The target is the MD-2-related lipid-recognition domain-containing protein from Pomacea canaliculata.

Target sequence: MTVVDVTQPRHPEPKSVVAVAEWTTLPSSFSAVSVCCVLLHVGQTARLRLLAAVAGSRDKVVKSVASNGTCATPGVLAFRVHDTYKVDASFTPEVDAETAVARVWAIVWSLKQAVDLKQPNVCASGLLTCPLKAGIPSNTSFTFHVDPPMTISSPLNVIIMFKLVNTEGESGEEEIFCVKSNIVIEPASSLTFVALV

Starting nanobody, numbered sequentially along the chain: EVQLQESGGGLVQAGGSLRLSCAASGSIGSTYAMGWYRQAPGKQREVVAVISGSGITLYVDSVKGRFTISRDNAKNTVYLQMNSLKPEDTAVYYCNVRLERDPDYEEWGKGTLVTVSS

Computed backbone of the complex, before any changes:
């Protein structure tokens, strides 16, 4: 794997660097920041490292979750307060589902905060073809706005829990999948204030 | 299993101070986070302050600079020092714990009433 430095030192850098790197081939002496700054293009999506939410959760239904956040470390994306991001999910359901509603929580120590999604019902919004059929690969996407209940003054490690549910299951709500991932929330940009002027 | 007991609530005049304590029964060590929440009459429970197992803290903006969360891992106790109290701080205060490795595990205390008179 070839490491490409996208931070051109002699030109004005546009604003951000999105890292896409193959972790198994990089020298161990590279810093995590250097690895994350090796990106081919601004605005590309990168994959989050997924974990089971709890024992028995349907985490293996999910093939990948990717977003246009910036790379903080391998498998961990950074998201800036007051910015909006797109998330793409690929999964293969294990059960048939008539509906699909996305639910996301941000967890910081003892704080658990529901994340308001623009279009959480991914069937009704056309973000997913429904009904879902067991064994048939499916893709969906949604956007989210980063709006925590407190001022963030330095980067903050957060656990995101992402669940897709069928709200019309035989016993009520039925899990289609549930995964979690580590992310970083970054403080609002100082350019946000300048943009208001 | 963890059980939580808050203490230190009471009536105080505006500008005064109170210190809340919340003792956790059981031996969980430093791998869990603790926090303080409050609920005023007719309002939803809201976060006040949280503290990680390693002692890193977060505060909502309305209490920053006036309230201090701290913990004593040897006593399995979290504290909330509340200074410069205002009538709008009147609420039932709850402590909670959450496992850092398994954030679906949480426990809540029963609450302690703080009343700030004008």
């Amino acid at each position: 794997m070839t490491v490409v430095d996208v931070t051109q030192p002699r030109h004005p850098e546009p604003k951000s660097v999105v890292a896409v790197a193959e972790w198994t081939t990089l020298p161990s002496s590279f810093s995590a920041v250097s690895v994350c700054c090796v990106l081919l293009h601004v605005g590309q999506t990168a994959r989050l490292r997924l974990l089971a939410a709890v024992a028995g959760s349907r985490d293996k239904v999910v093939k990948s979750v990717a977003s246009n956040g910036t790379c903080a470390t391998p498998g961990v994306l950074a998201f800036r307060v007051h910015d909006t991001y797109k998330v793409d999910a690929s999964f293969t359901p294990e059960v048939d589902a008539e509906t699909a509603v996305a639910r996301v929580w941000a967890i910081v120590w003892s704080l658990k905060q529901a994340v308001d999604l623009k279009q959480p019902n991914v069937c009704a919004s056309g973000l997913l073809t429904c009904p879902l059929k067991a064994g048939i690969p499916s893709n969906t996407s949604f956007t989210f706005h980063v709006d925590p209940p407190m001022t963030i003054s330095s980067p903050l490690n957060v656990i995101i829990m992402f669940k897709l549910v069928n709200t019309e299951g035989e016993s009520g709500e039925e899990e289609i999948f549930c995964v979690k991932s580590n992310i970083v929330i970054e403080p609002a940009s100082s350019l946000t204030f300048v943009a208001l002027v | 299993e963890v059980q939580l007991q808050e203490s230190g609530g009471g009536l105080v005049q505006a500008g005064g101070s109170l210190r809340l304590s919340c003792a956790a029964s059981g031996s969980i060590g430093s791998t869990y986070a603790m926090g303080w929440y409050r609920q005023a009459p007719g309002k939803q429970r809201e976060v006040v302050a949280v503290i990680s197992g390693s002692g890193i803290t977060l505060y909502v903006d309305s209490v920053k600079g006036r309230f201090t969360i701290s913990r004593d891992n040897a006593k399995n106790t979290v504290y909330l020092q509340m200074n410069s109290l205002k009538p709008e701080d009147t609420a039932v205060y709850y402590c909670n714990v959450r496992l850092e490795r398994d954030p679906d595990y949480e426990e809540w205390g029963k609450g302690t009433l703080v009343t700030v008179s004008s």

Everything said here about structures and binding comes from computational predictions, not measurements.

## Candidate 1: Ser52Arg + Arg98Glu

The nanobody's Ser52, in CDR2, rests against the target's Trp109. Arg98, in CDR3, lies against the target's Trp109 and Ser110 and hydrogen-bonds to the backbone of both. Here's what Ser52Arg + Arg98Glu does to this binder: it sharply lowers predicted affinity.

No reliable pose emerges. Either mutation could be responsible, since one adds bulk beside the tryptophan and the other swaps a hydrogen-bond donor for an acceptor. The starting nanobody remains the working design.

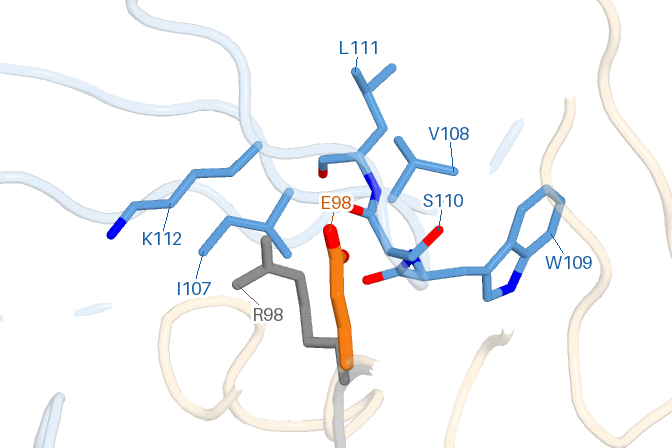
Arg98Glu, overlaid on the earlier pose near target residues Ile107 to Lys112, with the old side chain gray, the new one orange and the target blue. Throughout, dashed lines are the polar contacts of just the one model drawn; only those that persist from model to model count as bonds in the text.

## Candidate 2: Leu58Trp

Leu58, in CDR2, touches the target's Trp109 and Leu156. With Leu58Trp, the binder is predicted to bind much less strongly.

The complex cannot be modelled with confidence. Tryptophan suits greasy surroundings, but its rigid double ring may be too large for this spot. Leu58 stays.

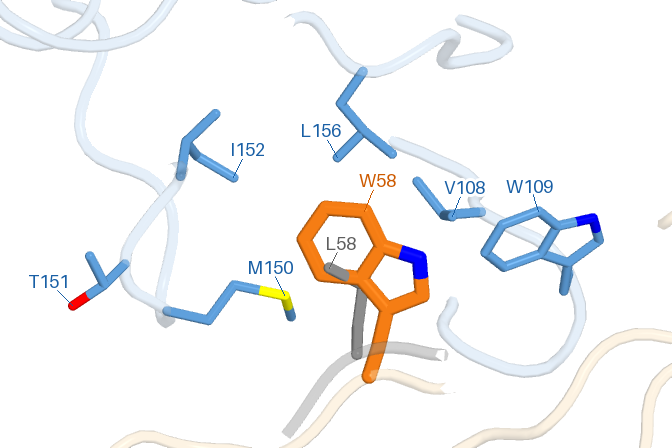
Leu58Trp among target residues including Trp109, Met150 and Leu156.

## Candidate 3: Tyr59Phe + Asn96Arg

Tyr59, in CDR2, only grazes the target's Met150, and Asn96, in CDR3, just reaches the target's Ser110. In predicted binding, the Tyr59Phe + Asn96Arg variant underperforms the working design.

Its pose is uncertain. A long, charged arginine may crowd Ser110, though the loss of the tyrosine hydroxyl could also matter. Neither mutation is kept.

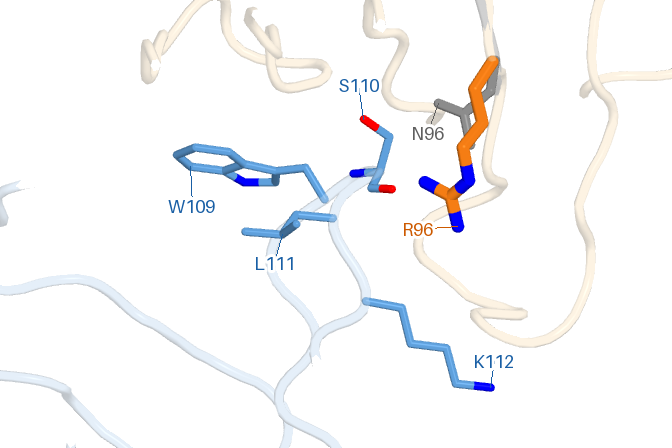
Asn96Arg, overlaid on the earlier pose near target residues Trp109 to Lys112.

## Candidate 4: Tyr59His

This candidate changes only Tyr59, with its glancing contact to the target's Met150. Tyr59His raises predicted affinity.

The smaller histidine ring brushes Met150 just as lightly, so the contacts don't explain the gain. His59 joins the working design.

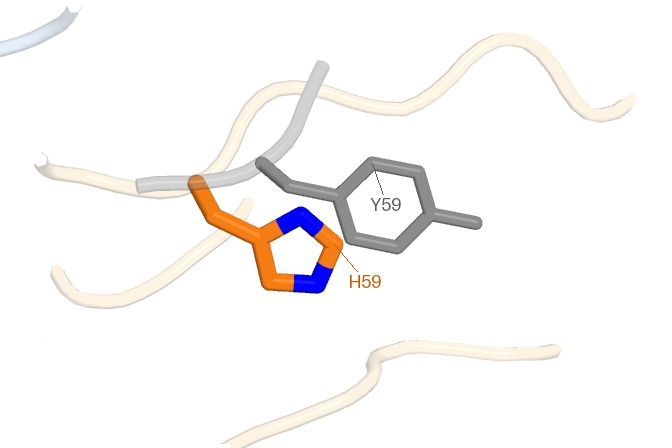
Tyr59His, with no target residue close enough to be drawn.

## Candidate 5: Ser52Val

Ser52 puts a small, polar side chain against the target's Trp109. If the binder carries Ser52Val, it is expected to bind far more weakly.

No dependable pose is found. A hydrophobic residue seems a natural partner for tryptophan, but valine branches right next to the backbone and gives up serine's hydroxyl, and either could upset the fit. The mutation is dropped.

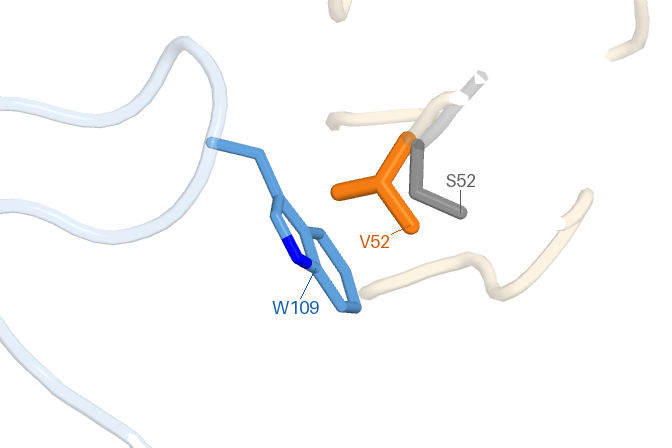
Ser52Val, overlaid on the earlier pose beside the target's Trp109.

## Candidate 6: Asp104Tyr

Asp104, in CDR3, sits against the target's Val54. The Asp104Tyr variant's predicted binding falls short of the working design's.

Tyrosine actually touches more of the target, reaching Ala53 and Met161 as well as Val54. The lost negative charge may count for more: Asp104 forms a salt bridge with the target's Lys112 in the starting model, although not in the current one. Asp104 stays.

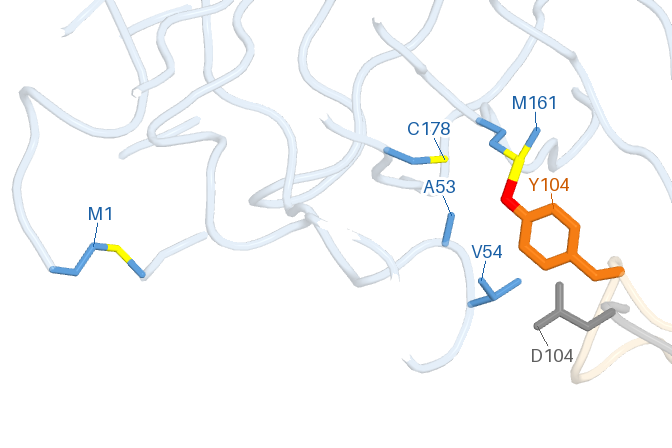
Asp104Tyr with target residues including Ala53, Val54 and Met161.

## Candidate 7: Ser52Ile

Isoleucine now replaces Ser52, next to the target's Trp109. Here's what Ser52Ile does: it cuts predicted affinity steeply.

Again the binder cannot be placed reliably. Isoleucine shares valine's branching and lack of polarity, which strengthens the suspicion that such side chains fit poorly here. The working design is unchanged.

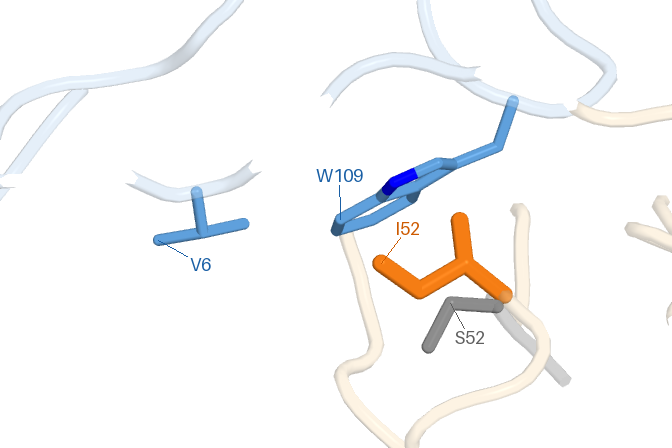
Ser52Ile, overlaid on the earlier pose with the target's Val6 and Trp109.

## Candidate 8: Asn96Gln + Asp104Phe

Asn96 lies at the edge of the target's Ser110, while Asp104 contacts the target's Val54. Given Asn96Gln + Asp104Phe, the binder is predicted to bind less strongly.

Yet the interface looks richer. Gln96 hydrogen-bonds to Ser110, including its backbone, and Phe104 meets the target's Ala53, Val54, Ile107, Met161 and Lys180. The binder's Arg98 and Pro103 also gain contacts, with the target's Ile107 and Ile159 respectively. The two mutations can't be separated, but the result echoes Asp104Tyr, where a ring's extra contacts also bring no benefit. Both are discarded.

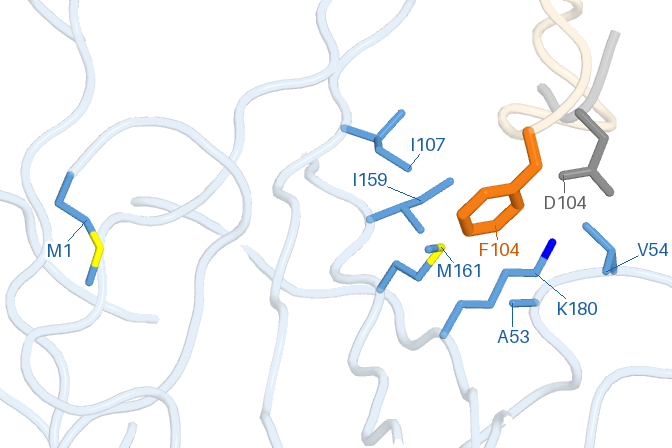
Asp104Phe with target residues including Ala53, Val54, Ile107, Met161 and Lys180.

## Candidate 9: Ser52Asn

Here Ser52, the neighbor of the target's Trp109, becomes asparagine. The Ser52Asn variant outperforms the working design in predicted binding.

Asn52 leans on Trp109 as serine does, with no new contact to account for the improvement. Both residues are compact, polar and unbranched at the first side-chain carbon, which may be what this position needs. Asn52 is carried forward alongside His59.

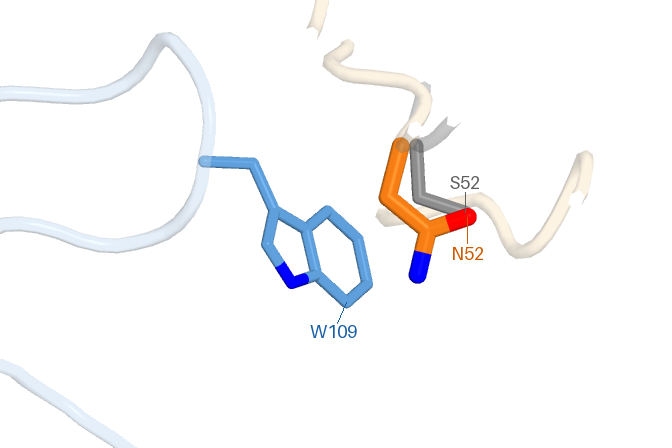
Ser52Asn beside the target's Trp109.

## Candidate 10: Gly35Asn

Gly35, in CDR1, hydrogen-bonds through its backbone to the target's Ser110. Gly35Asn greatly lowers predicted affinity.

The prediction yields no trustworthy pose. Having no side chain, glycine probably lets Ser110 come right up to the binder's backbone, and asparagine may get in the way. Gly35 stays.

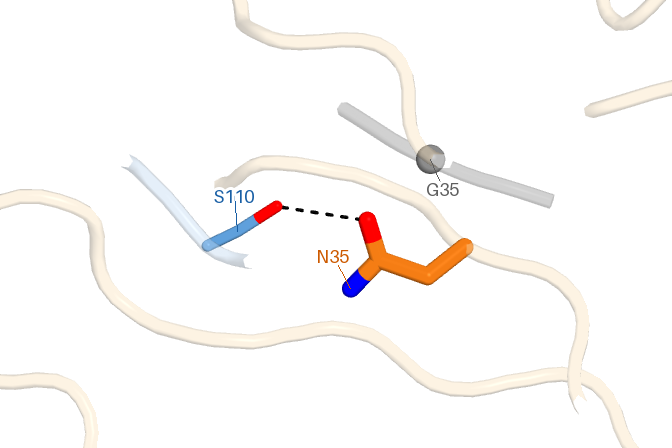
Gly35Asn next to the target's Ser110.

## Candidate 11: Arg98Leu

In the working design, Arg98 lies along the target's Trp109 and Ser110 and hydrogen-bonds to the Trp109 backbone. With Arg98Leu, the binder is expected to bind much less strongly.

Leucine still touches both residues, and the binder's Glu100 now meets Trp109, but the hydrogen bond is gone. Nonpolar contact apparently cannot replace arginine's long, charged side chain. The mutation is not kept.

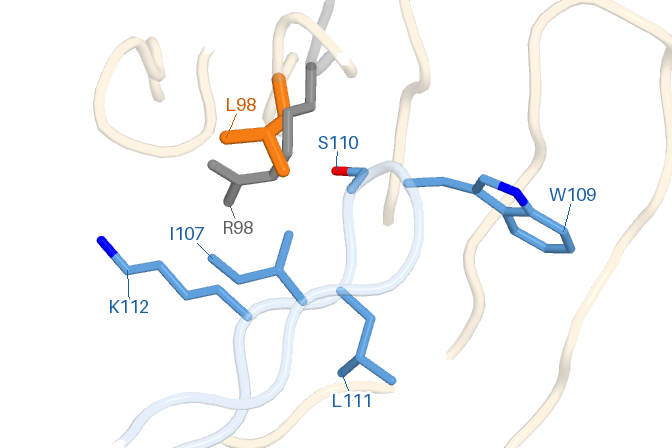
Arg98Leu with the target's Ile107 and Trp109 to Lys112.

## Candidate 12: Arg98Gln

Glutamine next takes the place of Arg98, which contacts the target's Trp109 and Ser110. The Arg98Gln variant's predicted binding trails the working design's by a wide margin.

There is no convincing pose to inspect. Glutamine can donate hydrogen bonds, but it is shorter and neutral, so polarity alone seems insufficient. Arg98 stays.

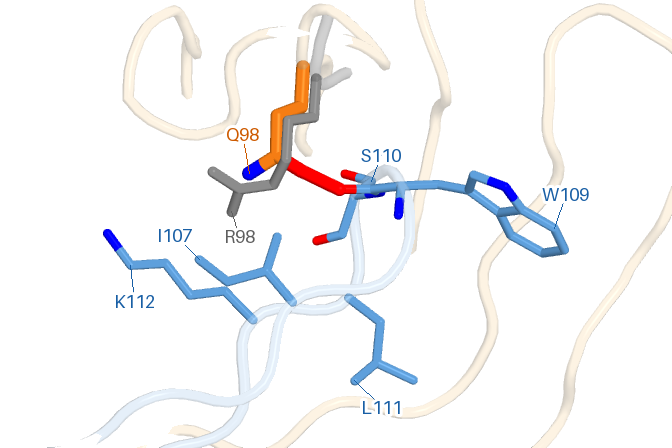
Arg98Gln with the target's Ile107 and Trp109 to Lys112.

## Candidate 13: Asn52Ser + Pro103Tyr

Asn52 rests on the target's Trp109, and Pro103, in CDR3, skims the target's Ile107, Ile159 and Lys180. Here's what Asn52Ser + Pro103Tyr does: it lowers predicted affinity.

Ser52 keeps the Trp109 contact. Tyr103 settles against all three of proline's neighbors and hydrogen-bonds to the backbone of the target's Ala53. Returning to serine undoes an earlier gain, so the tyrosine is not necessarily to blame, but its added contacts don't rescue the pair. Neither change is kept.

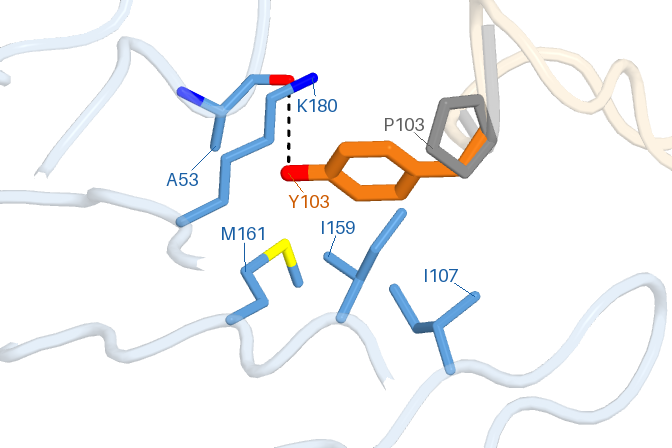
Pro103Tyr with the target's Ala53, Ile107, Ile159, Met161 and Lys180.

## Candidate 14: Asn52Val + His59Phe

Asn52 touches the target's Trp109, while His59 makes only slight contact with the target's Met150. If the binder carries Asn52Val + His59Phe, it is predicted to bind far more weakly.

The pose is unreliable. Val52 alone has the same effect in candidate 5, so it is the likelier cause, and little can be learned about Phe59. Asn52 and His59 remain.

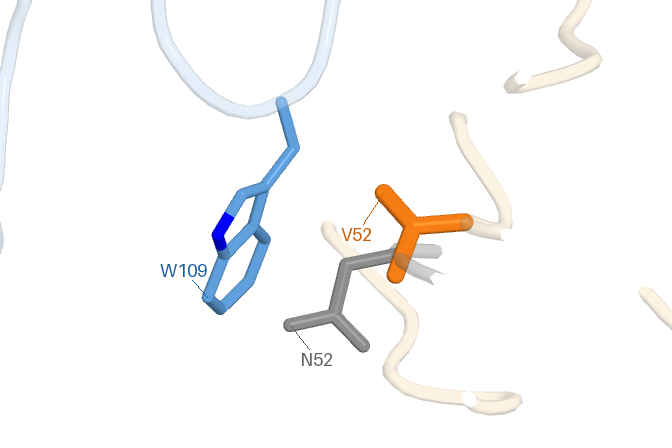
Asn52Val beside the target's Trp109.

## Candidate 15: Arg98Trp

This mutation puts a large aromatic in place of Arg98, the hydrogen-bond partner of the target's Trp109 backbone. The Arg98Trp variant underperforms the working design by a long way in predicted binding.

Trp98 contacts the target's Ile107, Ser110 and Lys112 and hydrogen-bonds to the Ser110 backbone, but it no longer reaches Trp109. The binder's Leu58 also loses touch with the target's Leu156. The bulky ring may shift the whole binder, and like the other replacements here it lacks arginine's positive charge. It is dropped.

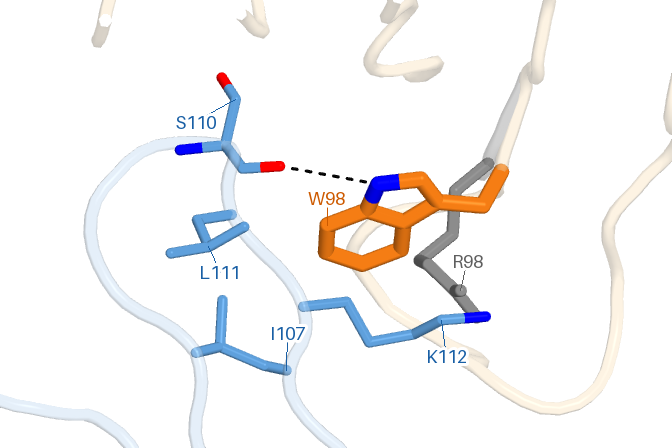
Arg98Trp with the target's Ile107 and Ser110 to Lys112, the old binder overlaid on the new pose.

## Candidate 16: Pro103Leu

Pro103 sits just within reach of the target's Ile107, Ile159 and Lys180. Pro103Leu leaves predicted affinity about the same.

Leucine makes firmer contact with Ile159, while the binder's Val50 loses its contact with the target's Ser110. The two may offset each other, or position 103 may simply contribute little. The working design keeps proline.

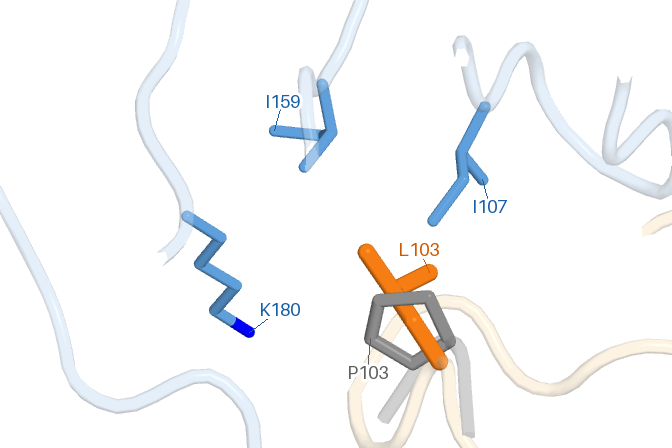
Pro103Leu with the target's Ile107, Ile159 and Lys180.

## Candidate 17: Asn52Ser + Ile56Asp

Asn52 and Ile56, both in CDR2, lie against the target's Trp109. With Asn52Ser + Ile56Asp, the binder is predicted to bind more strongly.

Ser52 and Asp56 both still touch Trp109, and the binder's Arg98 loses its hydrogen bond to that residue's backbone. This sequence differs from candidate 4 only by Asp56 and fares better, which points to the aspartate. It may suit a partly exposed spot better than isoleucine, though the contacts don't show why. Both mutations are kept.

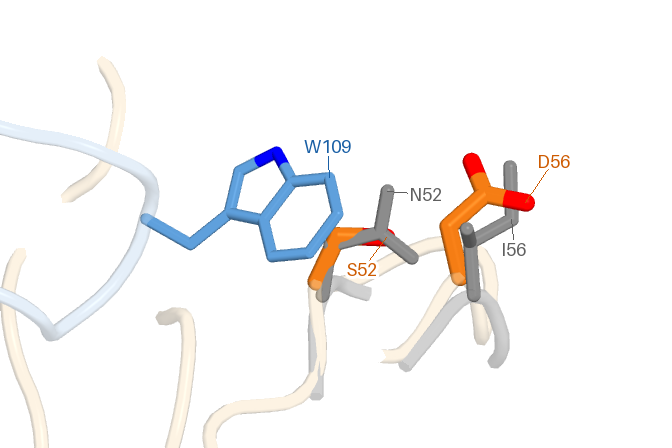
Asn52Ser + Ile56Asp beside the target's Trp109.

## The resulting design

Candidate 17 is the best design overall. With position 52 back to serine, it differs from the start only by Ile56Asp + Tyr59His. Its predicted binding is far better than the starting nanobody's, though the modelled interface is only moderately confident.

Final sequence: EVQLQESGGGLVQAGGSLRLSCAASGSIGSTYAMGWYRQAPGKQREVVAVISGSGDTLHVDSVKGRFTISRDNAKNTVYLQMNSLKPEDTAVYYCNVRLERDPDYEEWGKGTLVTVSS

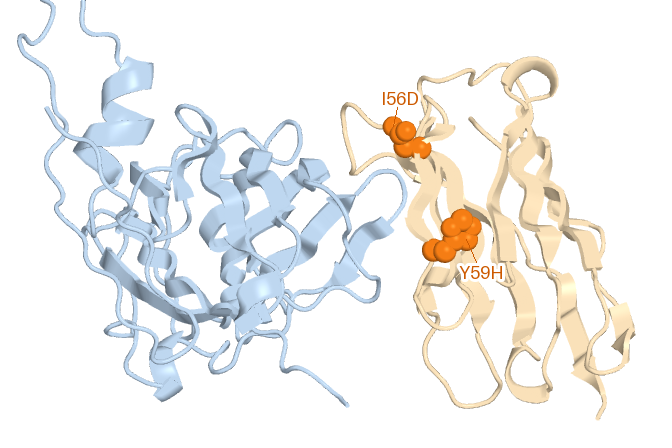
The whole final complex, with the target pale blue, the binder pale orange and the side chains that differ from the start as orange spheres.

## What this target wants

The predictions favor a binder that closely surrounds the target's Trp109, Ser110 and Leu111. The binder's Ala33, Val50, Ser52, Asp56 and Leu58 contact Trp109, while Tyr37, Val47 and Val50 cover Leu111. Ser110 hydrogen-bonds with the backbones of Met34 and Gly35 and with Tyr37, Asn96 and Arg98. To one side, the binder's Leu58, Val60 and Asp61 meet the target's Pro149 to Thr151, with Asp61 hydrogen-bonding to Thr151.

The preferred side chains are glycine at 35, a compact polar residue (serine or asparagine) at 52, leucine at 58 and arginine at 98, where every replacement tried is predicted to be much worse. Aspartate is favored at 56 and 104, and histidine at 59. Position 103 accepts proline or leucine.

The predictions argue against valine or isoleucine at 52, added bulk at 35 or 58, and aromatic rings at 104. They also caution against choosing a mutation for its extra contacts: large rings in CDR3 repeatedly touch more of this target without improving predicted binding.